Student: Which surface of the target, an RNA polymerase sigma-70 factor from Prolixibacteraceae, does this minibinder cover?

Target: MTIEEKILLNEIKKKNKEVFELLFDQYYPVLVKFAEGYLHDLDACEDLVQTFFISFWTGSQNMNITTSIKSYFFKSVKNLCLNQIRDLKVRDKHEIQYVESLINIEPDEKLIDPDILSFINEAVESLPIQMSEIFRQKYFQGKQVKEIASNMGISDGTVKTQLFRARAILRDKLFDLTNINFIL

Starting binder: SERERIRRIKKRLARYLKDEFRRNPEARNSRRGKSLYALLLFLKILYPDDDDDEVSRAFAEVMQ

Structure prediction before any mutation:
């Protein structure tokens, strides 16, 4: 979080109306549009975002925002949308609306996610060196198990075992990266 | 439960990318389009329903 953002948050904690109105004017339209990706009902979206800003205003003393104001706003509204969808018991709609909401935001900014391609490369590089090389030959270079085994002077069974272990390690790393829950 | 969650995510991403690439073919070459497609293929590698050489070849192309 930048120094300017820390100053803005402190002004909100002091109940500075001008700062609140600036944030509201800046984010209200985009947050309503974001919520429409989940709820498909403009009145419900406006009510939800207005309620969020009231809670932001009234609960500001207890907030601990460690990332950015933008990330906090979008995450908070997303969570409110998901809670409302859960109450409607329509899970298949929820999954489709969730993907669609990513579209509505990304033309103006990257979502709050890390660079996925860099993550994939770094996760594979972090594997033990033999395991990493086997994974790269199989999935980055498209080689078959027998060719990999020959190239590296090991058995087909060893290649298969190392690929199995690599996938298990990479599942754990993928889950850890999704602290922001890439089910986005 | 984790397998079911990931299967749903794979299905959603596949449907989204199919529709997006049909409407906007240039999206496939965009950083965003490449990233989401790479994620889908990576999930298929890590959580295979039916392991397929086509997934491996497609992933190699996207990552190179």

Tutor: A largely hydrophobic one. Binder helix 3 lies against target I116, I120, F135, L170 and R171, while helix 4 covers L117, Y139 and F140. Here, residues numbered up to 64 are the binder's, and higher numbers are the target's. All structures and outcomes come from computational prediction, with no binding measured.

Student: What happens in the first round, with S35→H in helix 3 and D50→P in a loop?

Tutor: S35 rests on I116; D50 has no lasting contact. Predicted binding is stronger, making this the current lead. The binder repositions, and H35 touches D115, I116 and L117, hydrogen bonding to the I116 backbone. Its larger, polar ring probably helps, though P50, still without a partner, might stiffen the loop.

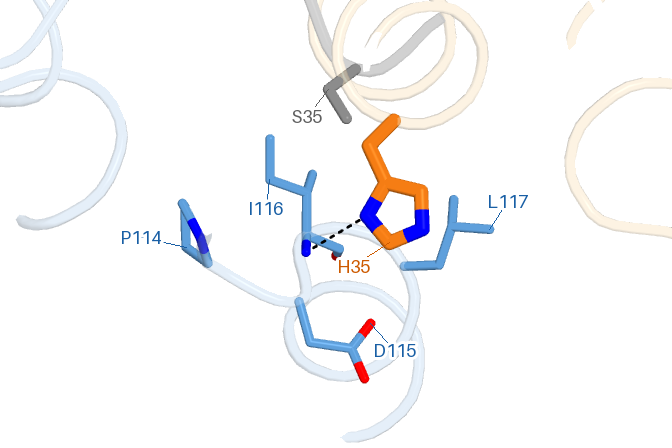
S35→H near target P114, D115, I116 and L117, with the old side chain gray, the new orange and the target blue. In every panel, a dashed line is a polar contact in that particular model; the description keeps to bonds found in a majority of the models.

Student: How about Y16→K in helix 1 and Q64→N at the tail?

Tutor: Neither original holds the target steadily. Computed binding goes down sharply, and the binder cannot be placed reliably. The lost contacts offer no explanation, since there were none to speak of.

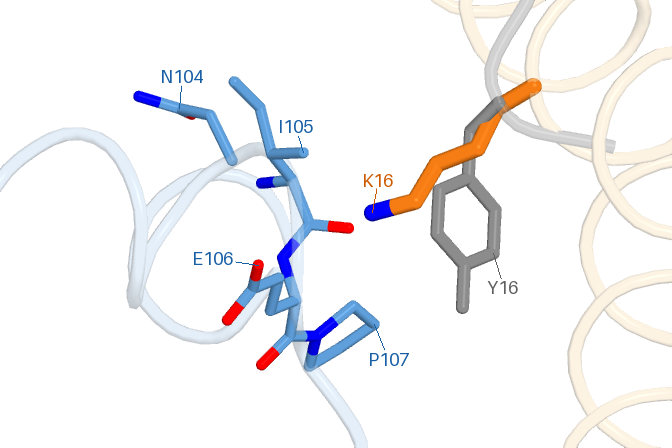
Y16→K overlaid on the earlier pose, near target N104, I105, E106 and P107.

Student: And Y16→K with I6→V and K18→R, all in helix 1?

Tutor: Of these, only I6 has a regular partner, T178. The modelled interface deteriorates badly, again leaving the placement uncertain. Y16→K is the common suspect, perhaps because the ring supports the fold, but it is not isolated.

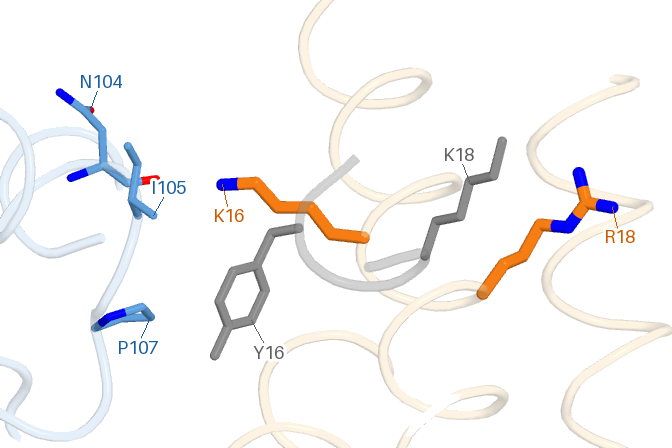
Y16→K and K18→R overlaid on the earlier pose, near target N104, I105 and P107.

Student: Suppose I6→V comes with R3→W in helix 1 and K44→R in helix 3.

Tutor: I6 touches T178, while R3 and K44 lack stable partners. Computed binding goes up, and all three substitutions carry forward. In an altered pose, W3 lies against R171, while V6 and R44 stay unengaged. Tryptophan's broad ring suits an arginine's flat surface, a plausible source of the gain.

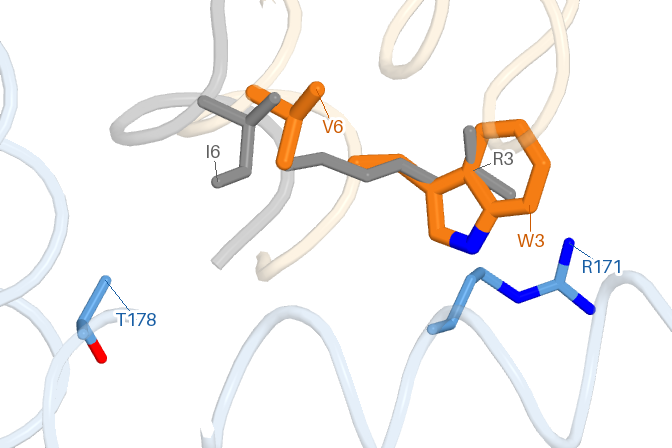
R3→W and I6→V with target R171 and T178.

Student: What about Y47→E in helix 3 and F59→Y in helix 4?

Tutor: Y47 leans on R171, and F59 on Y139 and F140. Predicted binding is much weaker, with no dependable arrangement. Glutamate might pair with arginine but sacrifices the ring, and tyrosine adds a hydroxyl to a greasy patch. Either could hurt.

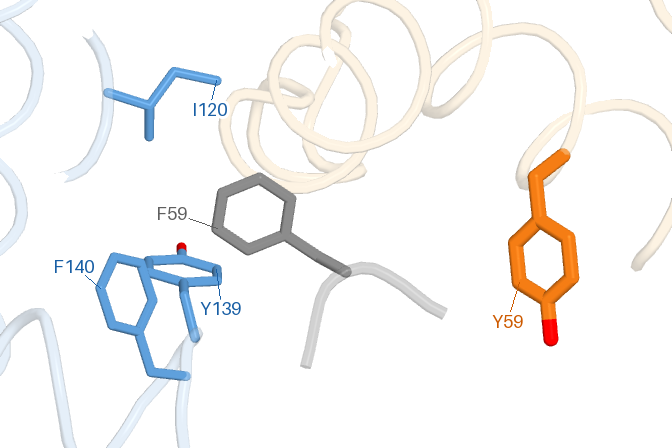
F59→Y overlaid on the earlier pose, near target I120, Y139 and F140.

Student: Next, L39→K in helix 3 and M63→F in helix 4?

Tutor: L39 meets I116; M63 spans L117, I120 and F140. The modelled interface deteriorates greatly. Both keep those partners and F63 adds N121, but the binder moves and H35 loses its hydrogen bond. A charge beside I116, or a rigid ring replacing flexible methionine, may spoil the fit.

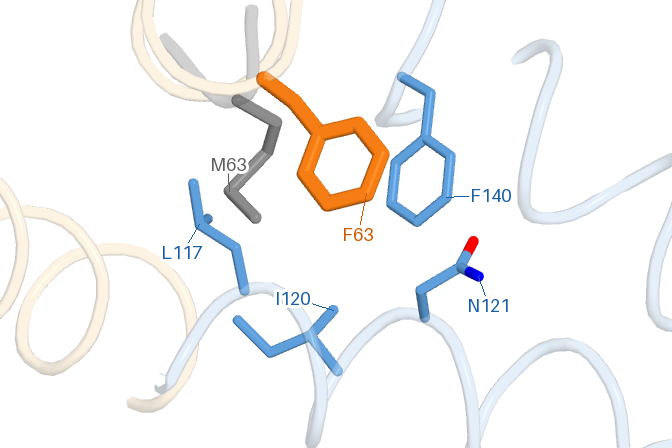
M63→F among target L117, I120, N121 and F140.

Student: What do R5→Y in helix 1 and P48→V in helix 3 do?

Tutor: R5 touches I96 and forms a salt bridge with D92; P48 has no persistent contact. The modelled interface improves, so this becomes the current lead. Y5 lies on D92, and V48 stays free. Helix 1 resettles: W3 leaves R171, I9 reaches D92, and K10 pairs with E95 and bonds to the L174 backbone. The gain may come from this reseating, which either substitution could cause.

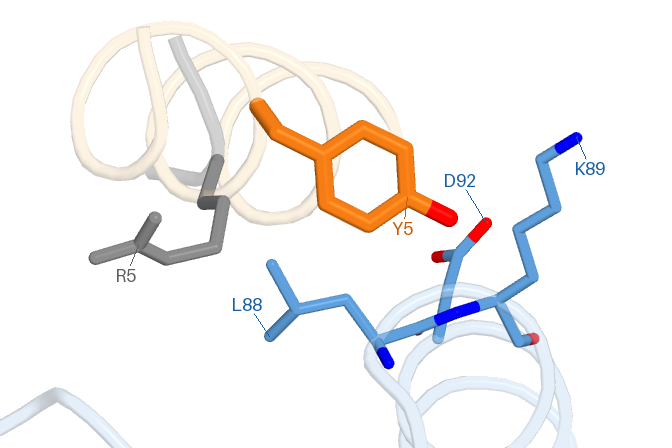
R5→Y near target L88, K89 and D92, with the old binder overlaid on the new pose.

Student: And R32→Y in helix 3 with A60→M in helix 4?

Tutor: R32 bridges to D113 and hydrogen bonds to the I105 and E106 backbone; A60 sits on F140. Computed binding goes down steeply. Y32 merely touches D113, M60 extends to Q141, and helix 1 loses contacts. Tyrosine cannot reproduce arginine's charged network, the likelier culprit.

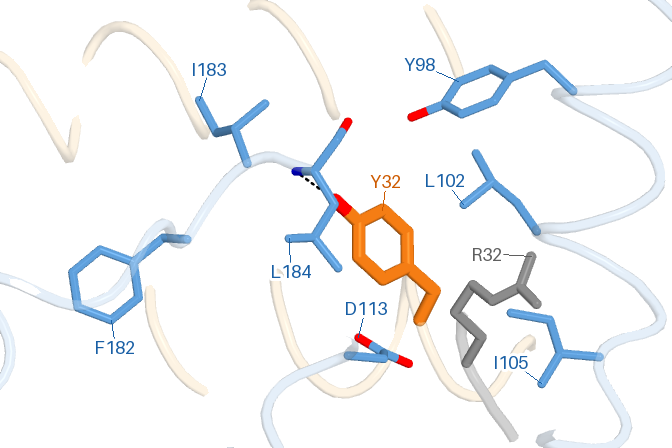
R32→Y near target L102, I105 and D113, with the old binder overlaid on the new pose.

Student: How do K10→R and A60→I fare?

Tutor: K10 pairs with E95 and bonds to the L174 and F175 backbone, though it sits near the like-charged R91. A60 touches F140. Predicted binding is essentially unchanged, and the current lead stays. R10 disengages, I60 keeps F140, and W3 returns to R171 as the binder moves. New contacts may offset the losses, so K10 seems dispensable.

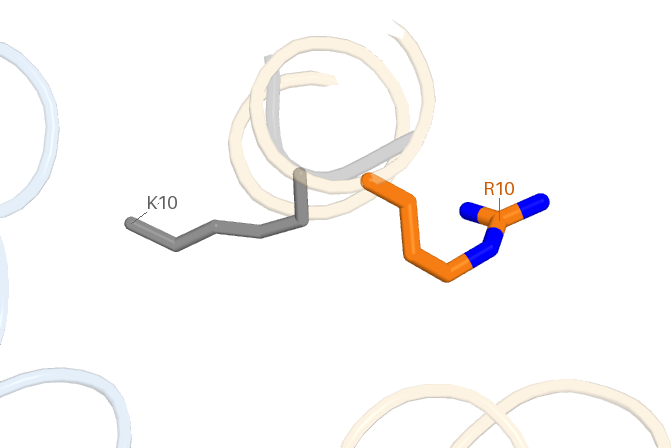
K10→R, with the old binder overlaid on the new pose and no target residue near enough to draw.

Student: What of W3→N together with F59→Y?

Tutor: W3 now covers D172 and F175, and F59 contacts I120, Y139 and F140. The modelled interface deteriorates markedly. N3 finds no partner, and Y59 loses I120 as the pose changes. Asparagine is probably too small to replace tryptophan, and the hydroxyl may displace the ring at 59.

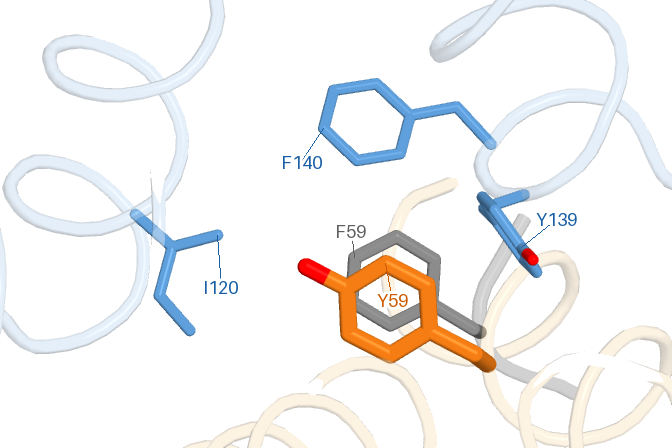
F59→Y with target I120, Y139 and F140.

Student: Then K34→R, H35→A and V48→P, all in helix 3?

Tutor: K34 touches L117, and V48 has no steady partner. H35 lies along D115, I116 and L117, with hydrogen bonds to the backbone. Predicted binding is far weaker. R34 lets go, A35 only grazes I116 and L117, and P48 remains free. Removing histidine fits the first round's lesson, though restoring proline may also unseat helix 1, which loses contacts.

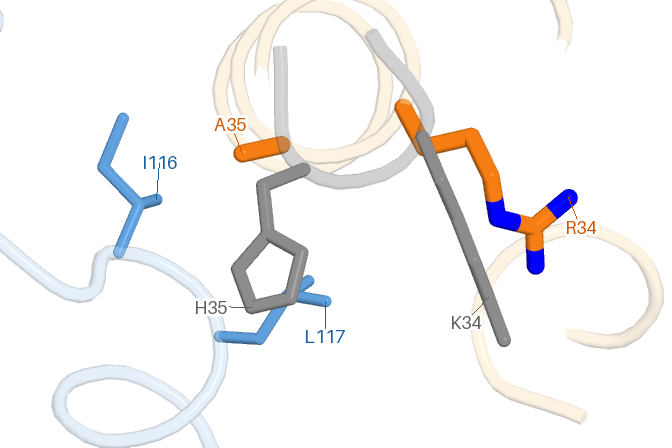
H35→A and K34→R near target I116 and L117, with the old binder overlaid on the new pose.

Student: What does L39→M with A60→I give?

Tutor: The originals touch I116 and F140, respectively. Computed binding goes down a long way. M39 additionally reaches F119 and L174, and I60 keeps F140, but the binder shifts and K10 loses its backbone bonds. Since A60→I appeared in a neutral round, suspicion falls on the longer methionine.

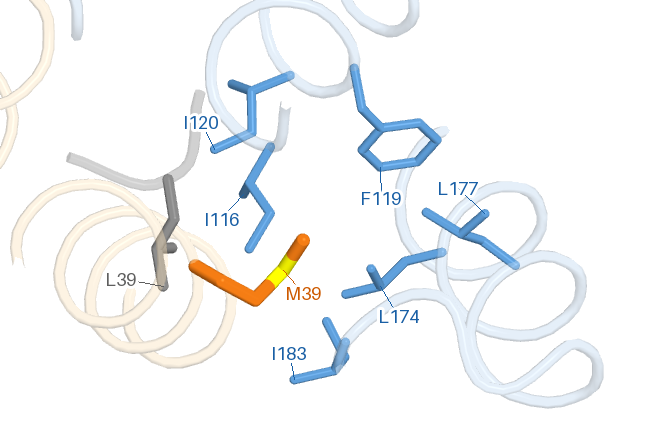
L39→M near target I116, F119, I120 and L174.

Student: And Y5→I paired with F59→Y?

Tutor: Y5 rests on D92, and F59 on I120, Y139 and F140. There is a large deterioration in the modelled interface. I5 detaches, and Y59 again loses I120. Every variant with Y59 fares poorly, suggesting an unwelcome hydroxyl, although each has another substitution.

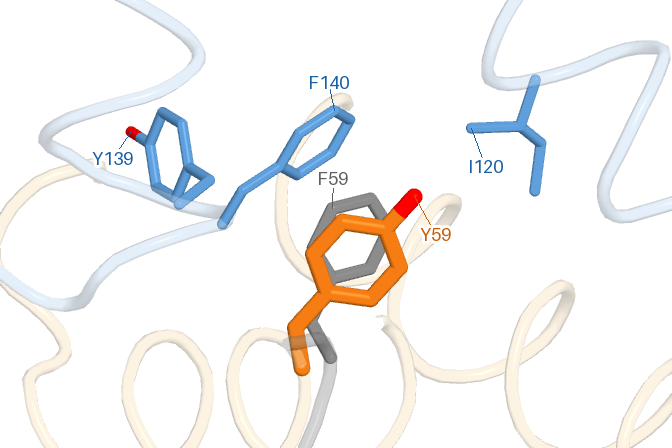
F59→Y beside target I120, Y139 and F140.

Student: How about L13→A in helix 1, F42→I in helix 3 and P50→D in the loop?

Tutor: L13 covers E95, I96 and V99, and F42 nestles among I120, F135, L170 and L174. P50 now touches R167 and makes a backbone hydrogen bond to Y139. Predicted binding is considerably weaker. A13 just brushes I103, I42 retains only I120, and D50 scarcely meets Y139. Smaller side chains probably leave hydrophobic surface unfilled, but the blame cannot be divided.

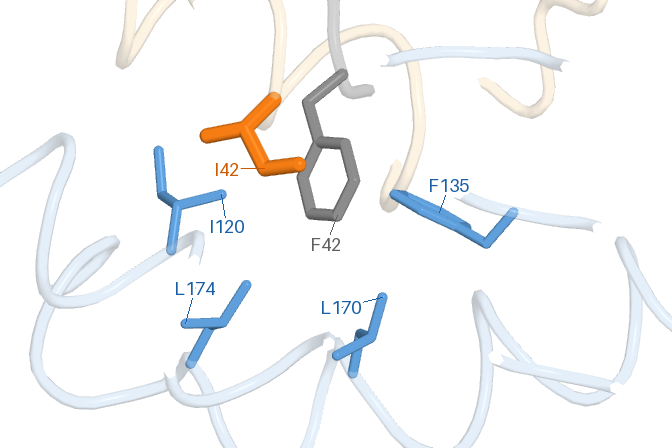
F42→I among target I120, F135, L170 and L174.

Student: What if R7→K in helix 1 accompanies L39→M?

Tutor: R7 has no regular partner; L39 touches I116. Computed binding goes down heavily. K7 stays unengaged, and M39 adds F119 while helix 1 loses contacts with D92, E95 and F175. With so conservative a companion, methionine looks responsible. Like lysine earlier, it may fit less well than branched leucine.

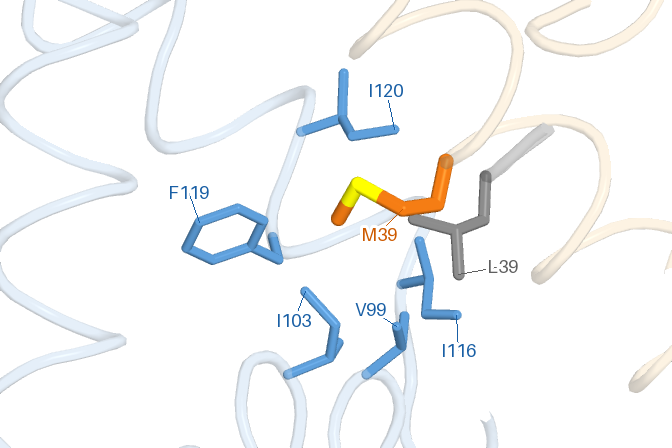
L39→M near target I116, F119 and I120, with the old binder overlaid on the new pose.

Student: And I9→L, R12→E and E20→T, all in helix 1?

Tutor: I9 meets D92, R12 lies on I96, and E20 skims I103. The modelled interface deteriorates, though less severely. T20 settles on I103, but L9 and E12 lose their partners. Glutamate may be repelled by this acidic stretch, which includes D92 and E95.

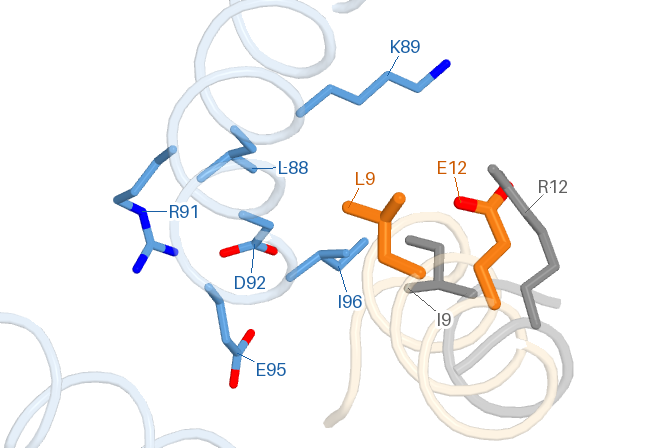
I9→L and R12→E near target R91, D92, E95 and I96.

Student: Which design is best overall?

Tutor: The one from round seven, carrying R3→W, R5→Y, I6→V, S35→H, K44→R, P48→V and D50→P. Its predicted binding is far stronger than the starting binder's, and its interface is modelled with confidence.

Final binder: SEWEYVRRIKKRLARYLKDEFRRNPEARNSRRGKHLYALLLFLRILYVDPDDDEVSRAFAEVMQ

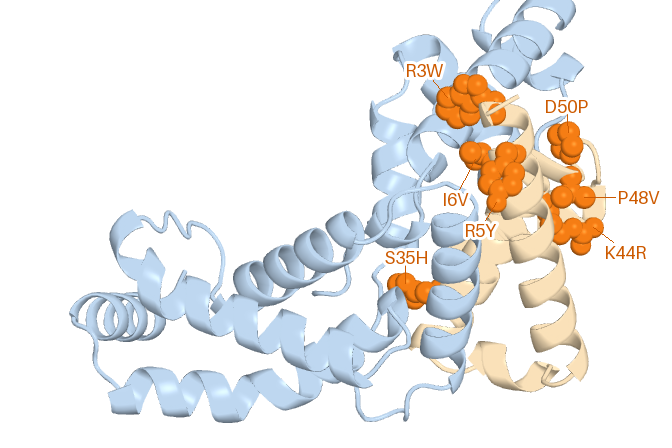
The final complex, with the target pale blue, the binder pale orange and the substituted side chains as orange spheres.

Student: So what does this target want from a binder?

Tutor: The predictions favor a closely fitted hydrophobic center: phenylalanine at binder 42 against target I120, F135 and L170, leucine at 39 on I116, and phenylalanine at 59 with methionine at 63 around I120 and F140. L46 and Y47 cover R171. At the edge, they favor histidine at 35 bonding to the target backbone and arginine at 32 pairing with D113. Helix 1 extends the interface with aromatic W3, Y5 and Y16, and with L13 on I96 and V99.

They disfavor lysine or methionine at 39, tyrosine at 59, lysine at 16, and shrinking the side chains at 3, 13, 35 or 42. These are inferences from grouped substitutions, but they repeatedly suggest that an extra local contact is worth little when the rest of the binder is pushed out of place.